# Nanobody replacements against a glutaredoxin domain-containing protein

The target is a glutaredoxin domain-containing protein from Saccharomycetales.

Target sequence: MSDAQAKQKVQKWIKEKPIFIAAKSWCPHCAQAEKTIDHITKDAFVVDMDLEDDGDAIQEAVTELTGQKTIPNIFIGGEHIGGNDDLQKLKREGKLQEKIDAALK

Starting nanobody, numbered sequentially rather than by an antibody scheme: QVQLQESGGGLVQAGGSLRLSCAASGFTFTDYTMGWYRQAPGKEREFVAAIADEGLTAYADSVKGRFTISRDNAKNTVYLQMNSLKPEDTAVYYCAALSLDDDGLTEYWGQGTQVTVSS

Backbone model:
């Protein structure tokens, strides 16, 4: 899949999925982020880029769109949240539930 | 020179336990997520477990509750405790060191240790 096709696919996911996580299957910080969100909702769309045929193109696309090269790369309601540390900060501040509820509406 | 040396593999009956070890040298151990992968004959290599330097873990669904990954940063060693072993756990197990930075993924691999689980 071309880089342009991967970028379009990622942009569609960011726009259309209430929660989108670009991840890798081996990543403990990705696993923690997924578990944190899973406690609130089962509706997260997680792409394990290491298991996708076009995974490198997807990772390059999310990096280009956000400036973030690290994983997990998390979007809620179309908003770039950042990585696991950013997600856990939202949880500690009591803001994560509200953000997810808004994205699911 | 990077080296990952696995040990602890062998033959065990179903329901049994094994503990794999992987001694690492030639790189800064705490900069890496350490992990285990496995490959059965005729299958692709698959992820088993990983542990970040601070102790956060990830597991494949097929091994959750049965396998425990741990690391000893003072000894540059990662372990895989495998309990309740099944014949489908039979594979060559590979130690891996994984780091993702601005230049992409850096991977180091061991030579593997055979685990055979008989029924």
């Amino acid at each position: 899949m071309s880089d342009a096709q991967a970028k379009q696919k990622v942009q569609k996911w960011i726009k259309e999925k209430p929660i989108f996580i670009a991840a890798k299957s081996w990543c403990p910080h990705c696993a923690q982020a997924e578990k944190t969100i899973d406690h609130i909702t089962k509706d997260a769309f997680v792409v394990d880029m290491d298991l996708e045929d076009d995974g490198d193109a997807i990772q390059e696309a999310v990096t280009e769109l956000t400036g973030q090269k690290t994983i997990p790369n998390i979007f809620i309601g179309g908003e770039h949240i950042g990585g696991n540390d950013d997600l856990q900060k939202l949880k500690r501040e009591g803001k994560l539930q509200e953000k997810i509820d808004a994205a699911l509406k | 020179q990077v080296q990952l040396q696995e040990s602890g593999g062998g033959l065990v009956q179903a329901g049994g336990s094994l503990r794999l070890s992987c001694a690492a040298s030639g790189f800064t151990f705490t900069d890496y997520t350490m992990g285990w992968y496995r490959q059965a004959p005729g299958k692709e290599r698959e992820f088993v477990a990983a542990i970040a330097d601070e102790g956060l873990t990830a597991y494949a669904d097929s091994v959750k509750g049965r396998f425990t990954i741990s690391r000893d940063n003072a000894k540059n060693t990662v372990y895989l405790q495998m309990n309740s072993l099944k014949p489908e756990d039979t594979a060559v197990y590979y130690c891996a060191a994984l780091s993702l930075d601005d230049d992409g993924l850096t991977e180091y691999w061991g030579q593997g240790t055979q685990v055979t689980v008989s029924s």

Nothing here is measured experimentally; all structures and binding outcomes are computed predictions.

## L56K

Problem: With the starting nanobody as the baseline, what does L56K in CDR2 do?

Solution: The variant is much less likely to bind, by the model. L56 rests against the target's P28, H29 and Q32, whereas the lysine variant cannot be placed reliably. A charged tip probably suits this helical patch less well than leucine's nonpolar branches.

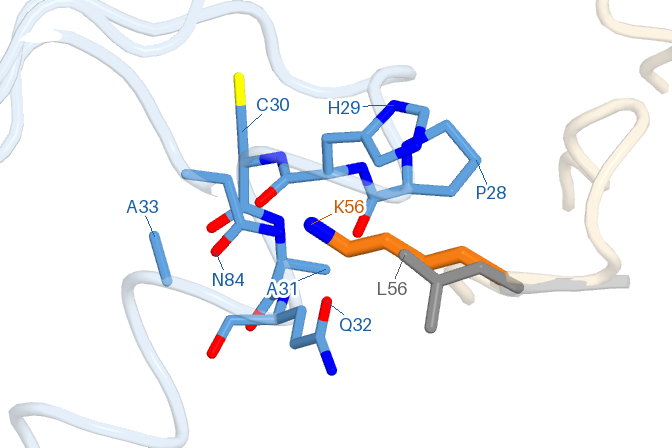
L56K overlaid on the baseline pose near target P28, H29 and Q32, with the old side chain gray, the new one orange and target residues blue. Only one of the repeated predictions is pictured each time, with dashes for its possible hydrogen bonds; the text goes by what most predictions agree on, which may be fewer bonds.

## L56K and D102T

Problem: What happens when L56K is paired with D102T in CDR3?

Solution: The pair ranks far worse than the baseline. Originally L56 meets target P28, H29 and Q32, and D102 meets target K69; the new contacts are uncertain. L56K alone suffices for a large drop.

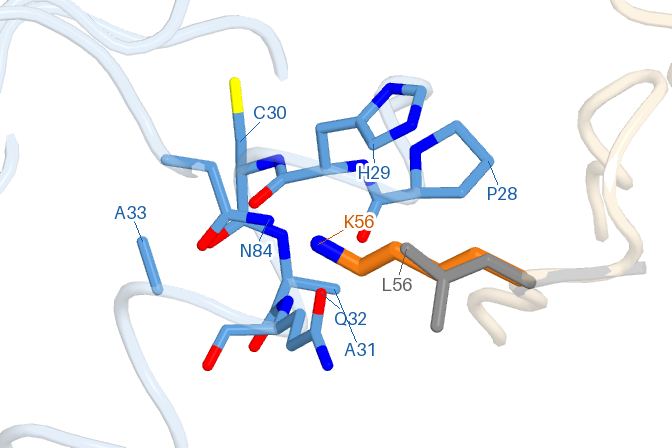
L56K overlaid on the baseline pose beside target P28, H29 and Q32.

## L56I and L100V

Problem: How does the nanobody fare with L56I and, in CDR3, L100V?

Solution: It is a poorer predicted binder. I56 keeps target P28 and Q32 but loses H29, while V100 gives up target I71 and only grazes W26. Both replacements remain hydrophobic, suggesting that shape matters, though either could be responsible.

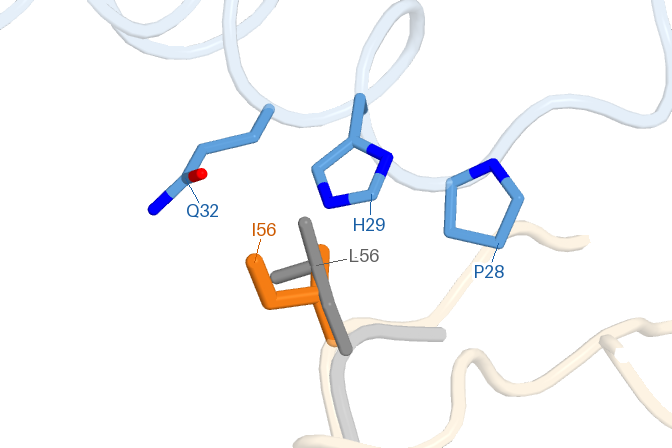
L56I with target P28, H29 and Q32.

## S99E

Problem: What is the effect of S99E, which adds a negative charge to CDR3?

Solution: The ranking is essentially unchanged. Neither side chain touches the target consistently, which probably explains the tolerance. The baseline keeps S99.

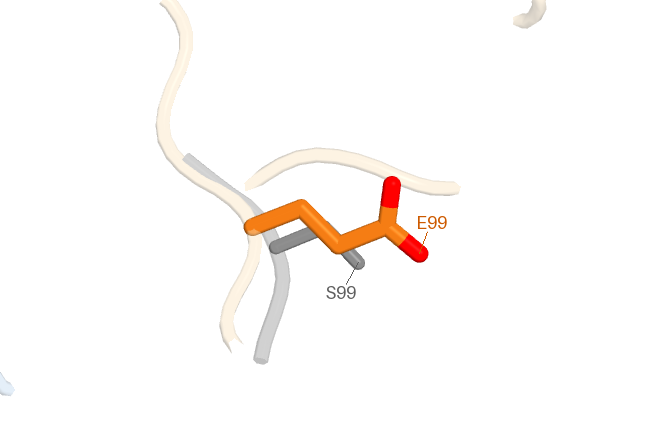
S99E, with no target residue near enough to draw.

## T57I and A58F

Problem: How do the neighboring CDR2 replacements T57I and A58F perform?

Solution: This variant is predicted to bind far more weakly. In the baseline, T57 brushes target P28 and A31, and A58 sits against P28. The variant has no dependable pose; added bulk may crowd this patch, but the two effects cannot be separated.

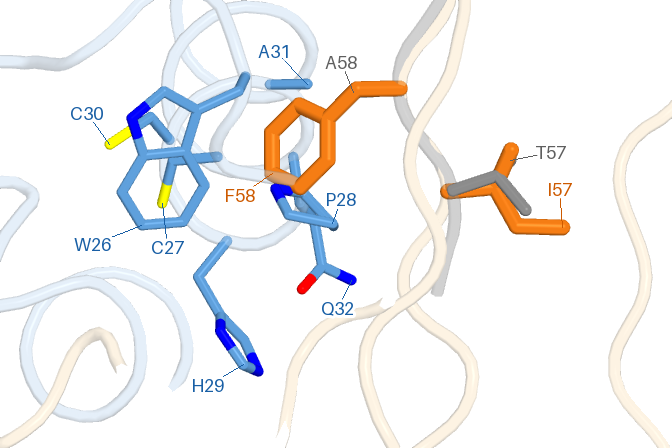
T57I and A58F overlaid on the baseline pose near target W26, P28 and A31.

## L56S

Problem: What follows from placing a small polar residue in CDR2 with L56S?

Solution: The result is far inferior by the score. No reliable complex emerges, and serine is presumably too short and polar to replace leucine's cover over target P28, H29 and Q32.

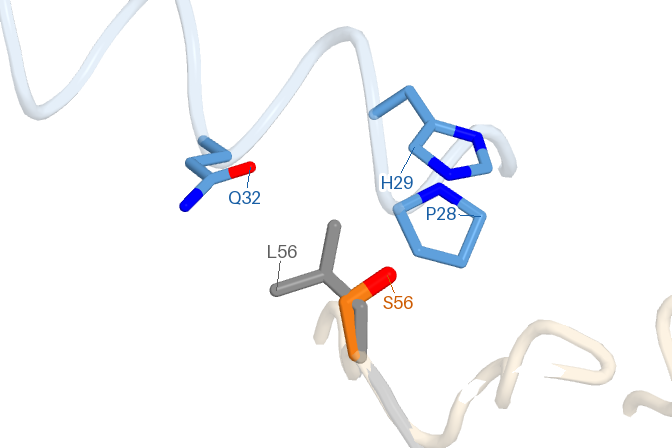
L56S overlaid on the baseline pose with target P28, H29 and Q32.

## L56W and L98M

Problem: How does L56W, combined with L98M in CDR3, compare with the baseline?

Solution: By the model, binding is much less likely. L56 originally covers target P28, H29 and Q32, and L98 leans on target W26; the variant's placement is uncertain. Tryptophan may be too bulky, although methionine could also contribute.

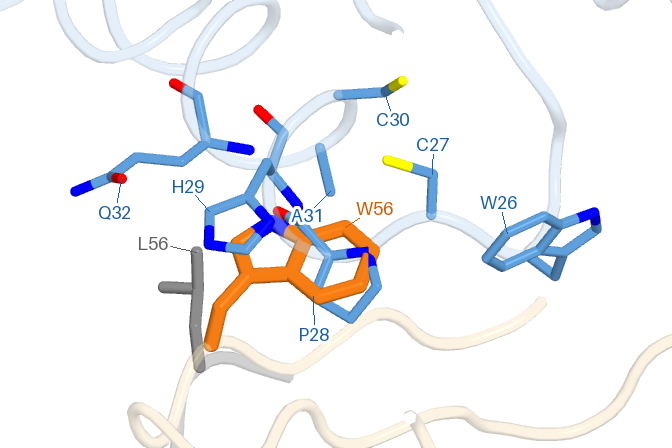
L56W overlaid on the baseline pose near target P28, H29 and Q32.

## D102T

Problem: What does D102T do on its own?

Solution: Predicted binding stays about the same. T102 retains the contact with target K69, adds a hydrogen bond between their backbones and reaches target Q59. The binder's L100 also gains target W26. These extra contacts bring no evident benefit, and D102 stays.

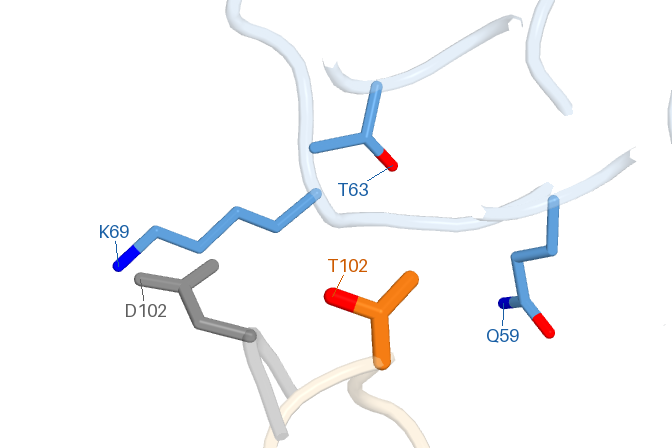
D102T near target Q59, T63 and K69, with the old binder overlaid on the new pose.

## A58E

Problem: How does CDR2 respond to the acidic replacement A58E?

Solution: The variant ranks far worse. Alanine's methyl group lies against target P28, but with glutamate no pose is trustworthy. Burying a charge beside the nonpolar proline ring is probably costly.

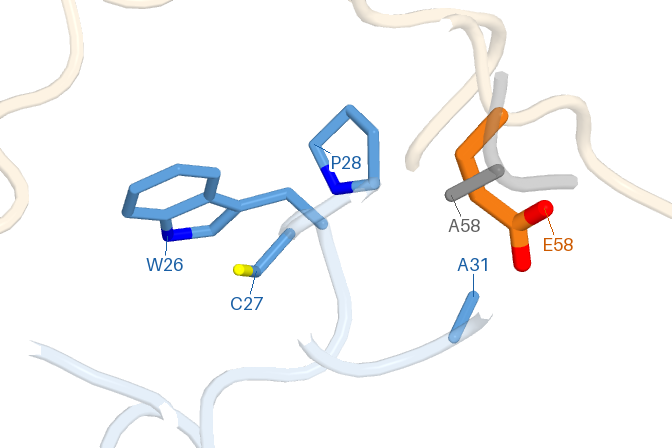
A58E with target W26, C27, P28 and A31.

## T57Y

Problem: What comes of adding an aromatic ring to CDR2 with T57Y?

Solution: A much poorer predicted binder results. T57 only skims target P28 and A31, and the variant cannot be positioned reliably, so contacts explain little. Tyrosine might disturb the loop carrying the binder's L56 and A58.

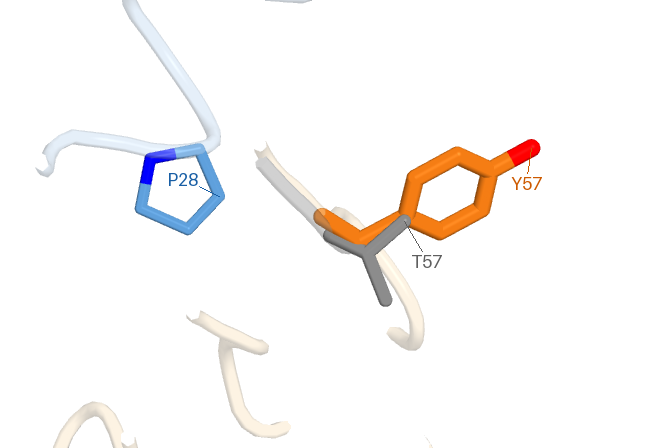
T57Y beside target P28.

## L100I and T106D

Problem: Where does a variant with L100I and T106D, both in CDR3, rank?

Solution: It ranks about level with the baseline. Position 100 trades target I71 for W26, another hydrophobic partner, while position 106 makes no lasting contact before or after. Neither replacement is kept.

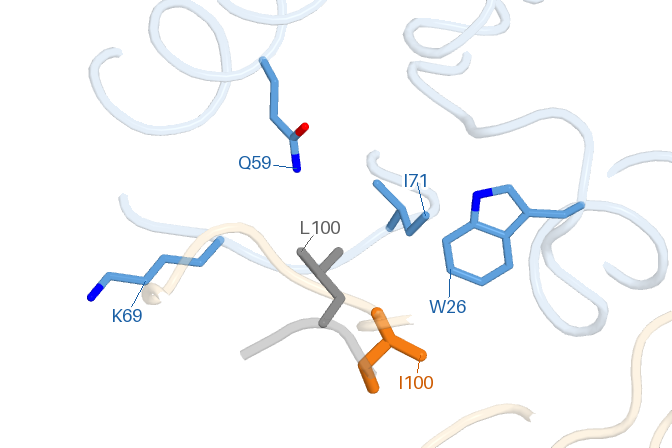
L100I among target W26, Q59, K69 and I71.

## A50F

Problem: What is the outcome of A50F in CDR2?

Solution: Binding is predicted to be far weaker. A50 touches target P28, and the phenylalanine variant yields no credible pose. There may be too little room for a ring here.

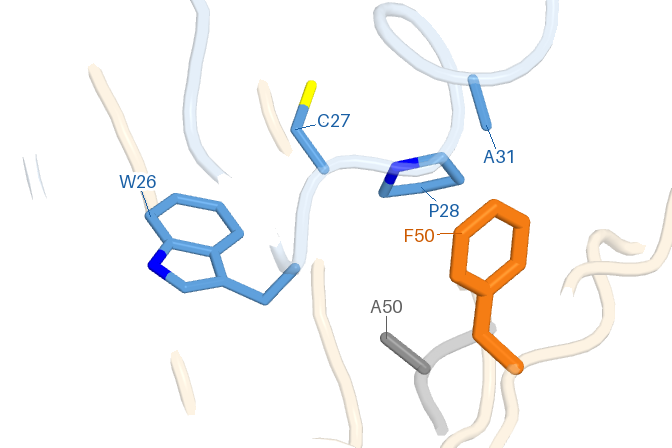
A50F near target W26, C27, P28 and A31.

## A58V

Problem: What is the outcome of A58V in CDR2?

Solution: The variant is predicted to bind far more tightly and becomes the baseline. V58 keeps target P28 and also reaches A31, although the binder's A50 loses its P28 contact. Valine plausibly fills a small nonpolar space without glutamate's charge or phenylalanine's bulk.

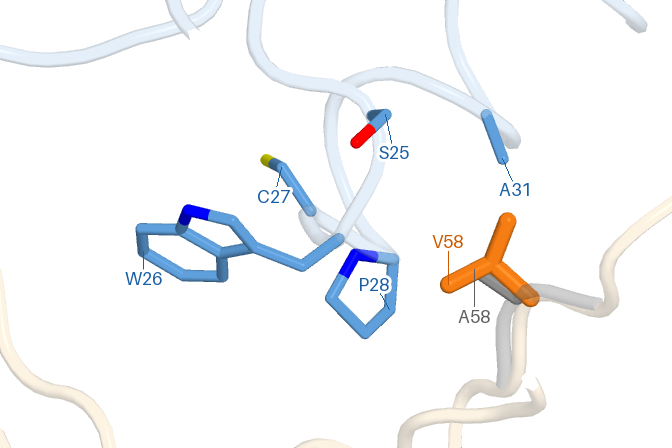
A58V near target W26, P28 and A31.

## L100V

Problem: With V58 in place, how does L100V fare?

Solution: It is inferior by the score. Position 100 shifts from target I71 to W26. Isoleucine, paired with T106D, makes the same switch without a net penalty, so valine's smaller hydrophobic surface may matter more than the change of partner.

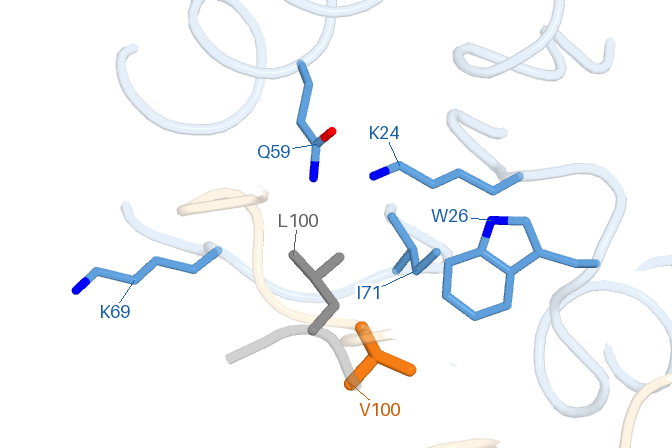
L100V with target W26, K69 and I71.

## T33N and L98H

Problem: What do T33N in CDR1 and L98H in CDR3 do together?

Solution: They make binding much less likely, by the model. T33 fits against target W26 and P28, which N33 scarcely reaches; H98, like leucine, touches W26. The binder's D103 gains contact with target T70 and hydrogen bonds to Q59 and the I71 backbone, while binder L100 and D102 lose I71 and K69, respectively. More polar surroundings may suit W26 poorly, but neither replacement is isolated.

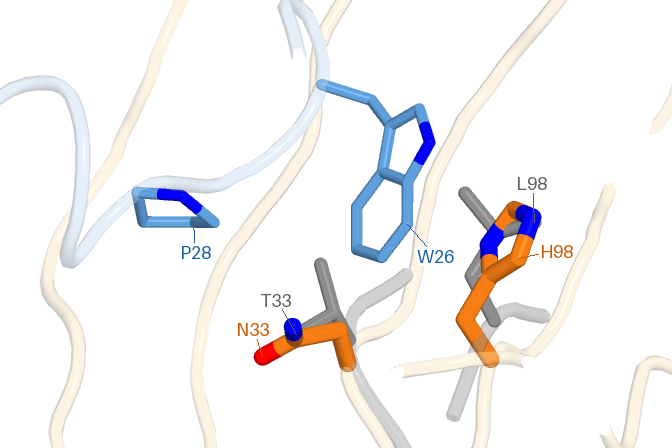
T33N and L98H beside target W26 and P28.

## V58I and L105I

Problem: How does V58I perform alongside L105I in CDR3?

Solution: The combination ranks worse. I58 adds target W26 to valine's contacts with P28 and A31. Position 105, however, leaves W26 and merely brushes target K24 and D56. Either that loss or crowding at position 58 could explain the decline.

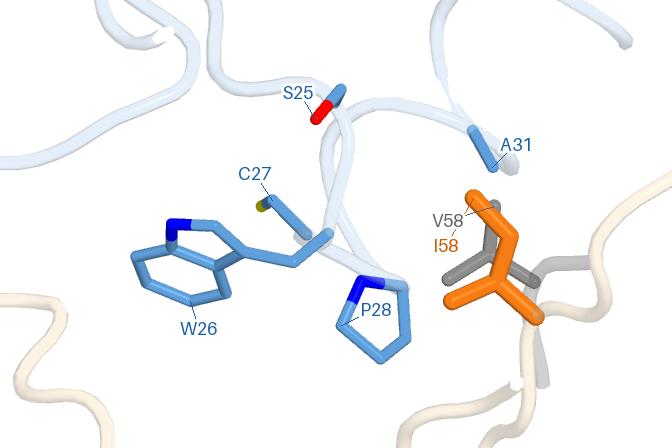
V58I with target W26, P28 and A31.

## L105T

Problem: What happens with L105T alone?

Solution: The nanobody is predicted to bind more weakly. L105 lies against target W26, whereas the shorter threonine only grazes target K24. Lost hydrophobic contact with the tryptophan is a likely cause.

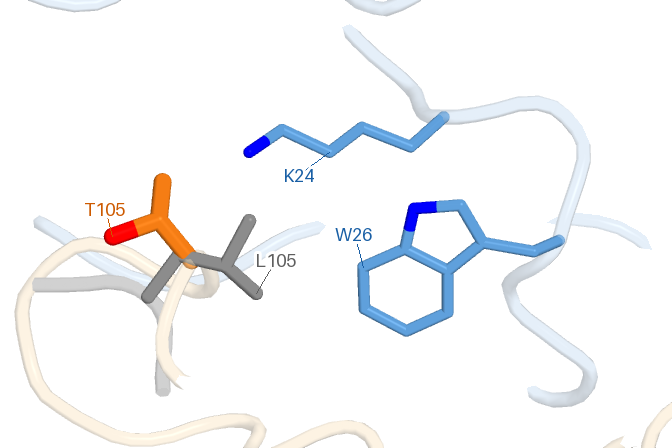
L105T near target K24 and W26.

## S99R and L105T

Problem: What happens when S99R accompanies L105T in CDR3?

Solution: This is a better predicted binder, and both replacements are kept. Unlike serine, R99 lightly touches target W26. T105 preserves leucine's W26 contact and adds a hydrogen bond to target K24. The binder's L100 gains target T70, and the backbones of its D101 and G104 form hydrogen bonds to target Q59, while its D102 loses K69. Since L105T alone ranks worse, arginine makes the difference in this setting, perhaps by reshaping the loop. S99R alone is untested.

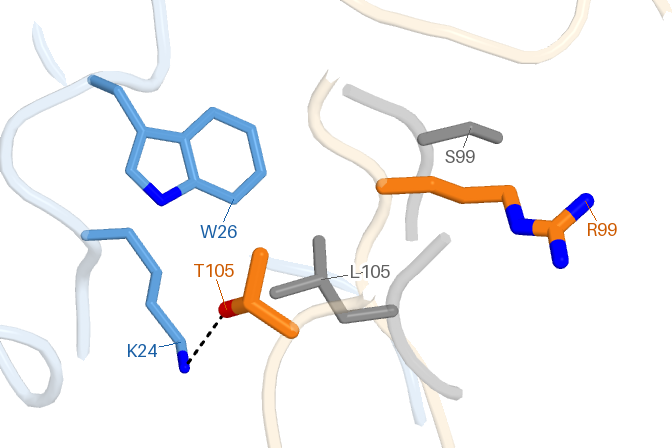
S99R and L105T near target K24 and W26.

## The best design overall

The best design carries A58V, S99R and L105T. It ranks far better than the starting nanobody, and its interface is predicted with confidence.

Final sequence: QVQLQESGGGLVQAGGSLRLSCAASGFTFTDYTMGWYRQAPGKEREFVAAIADEGLTVYADSVKGRFTISRDNAKNTVYLQMNSLKPEDTAVYYCAALRLDDDGTTEYWGQGTQVTVSS

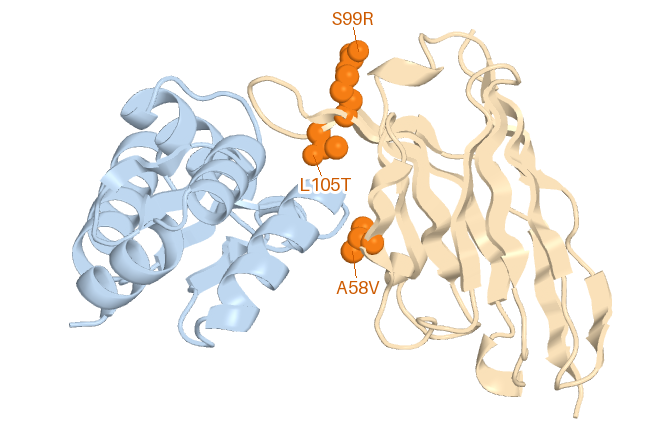
The whole final complex, with the target pale blue, the binder pale orange and side chains that differ from the start as orange spheres.

## What this target wants from a binder

The predictions favor a close, largely nonpolar fit around target W26 and P28. The binder's T33 touches both; framework F47, L98 and T105 meet W26, while A52, L56 and V58 surround P28. Leucine is preferred at position 56 and compact, hydrophobic valine at 58. At position 100, leucine reaches target T70 and I71 and outranks valine.

Hydrogen bonds complete the modelled interface, linking binder E54 to target H29, the CDR3 backbone to target Q59, and binder T105 to target K24. Threonine at 105 is favored only alongside R99.

The predictions disfavor lysine or serine at binder position 56, glutamate at 58, and large aromatic rings at 50 or 57. Paired replacements also suggest caution with aromatics at 56 and 58 and with more polar residues at 33 and 98. Extra contacts alone do not guarantee tighter predicted binding.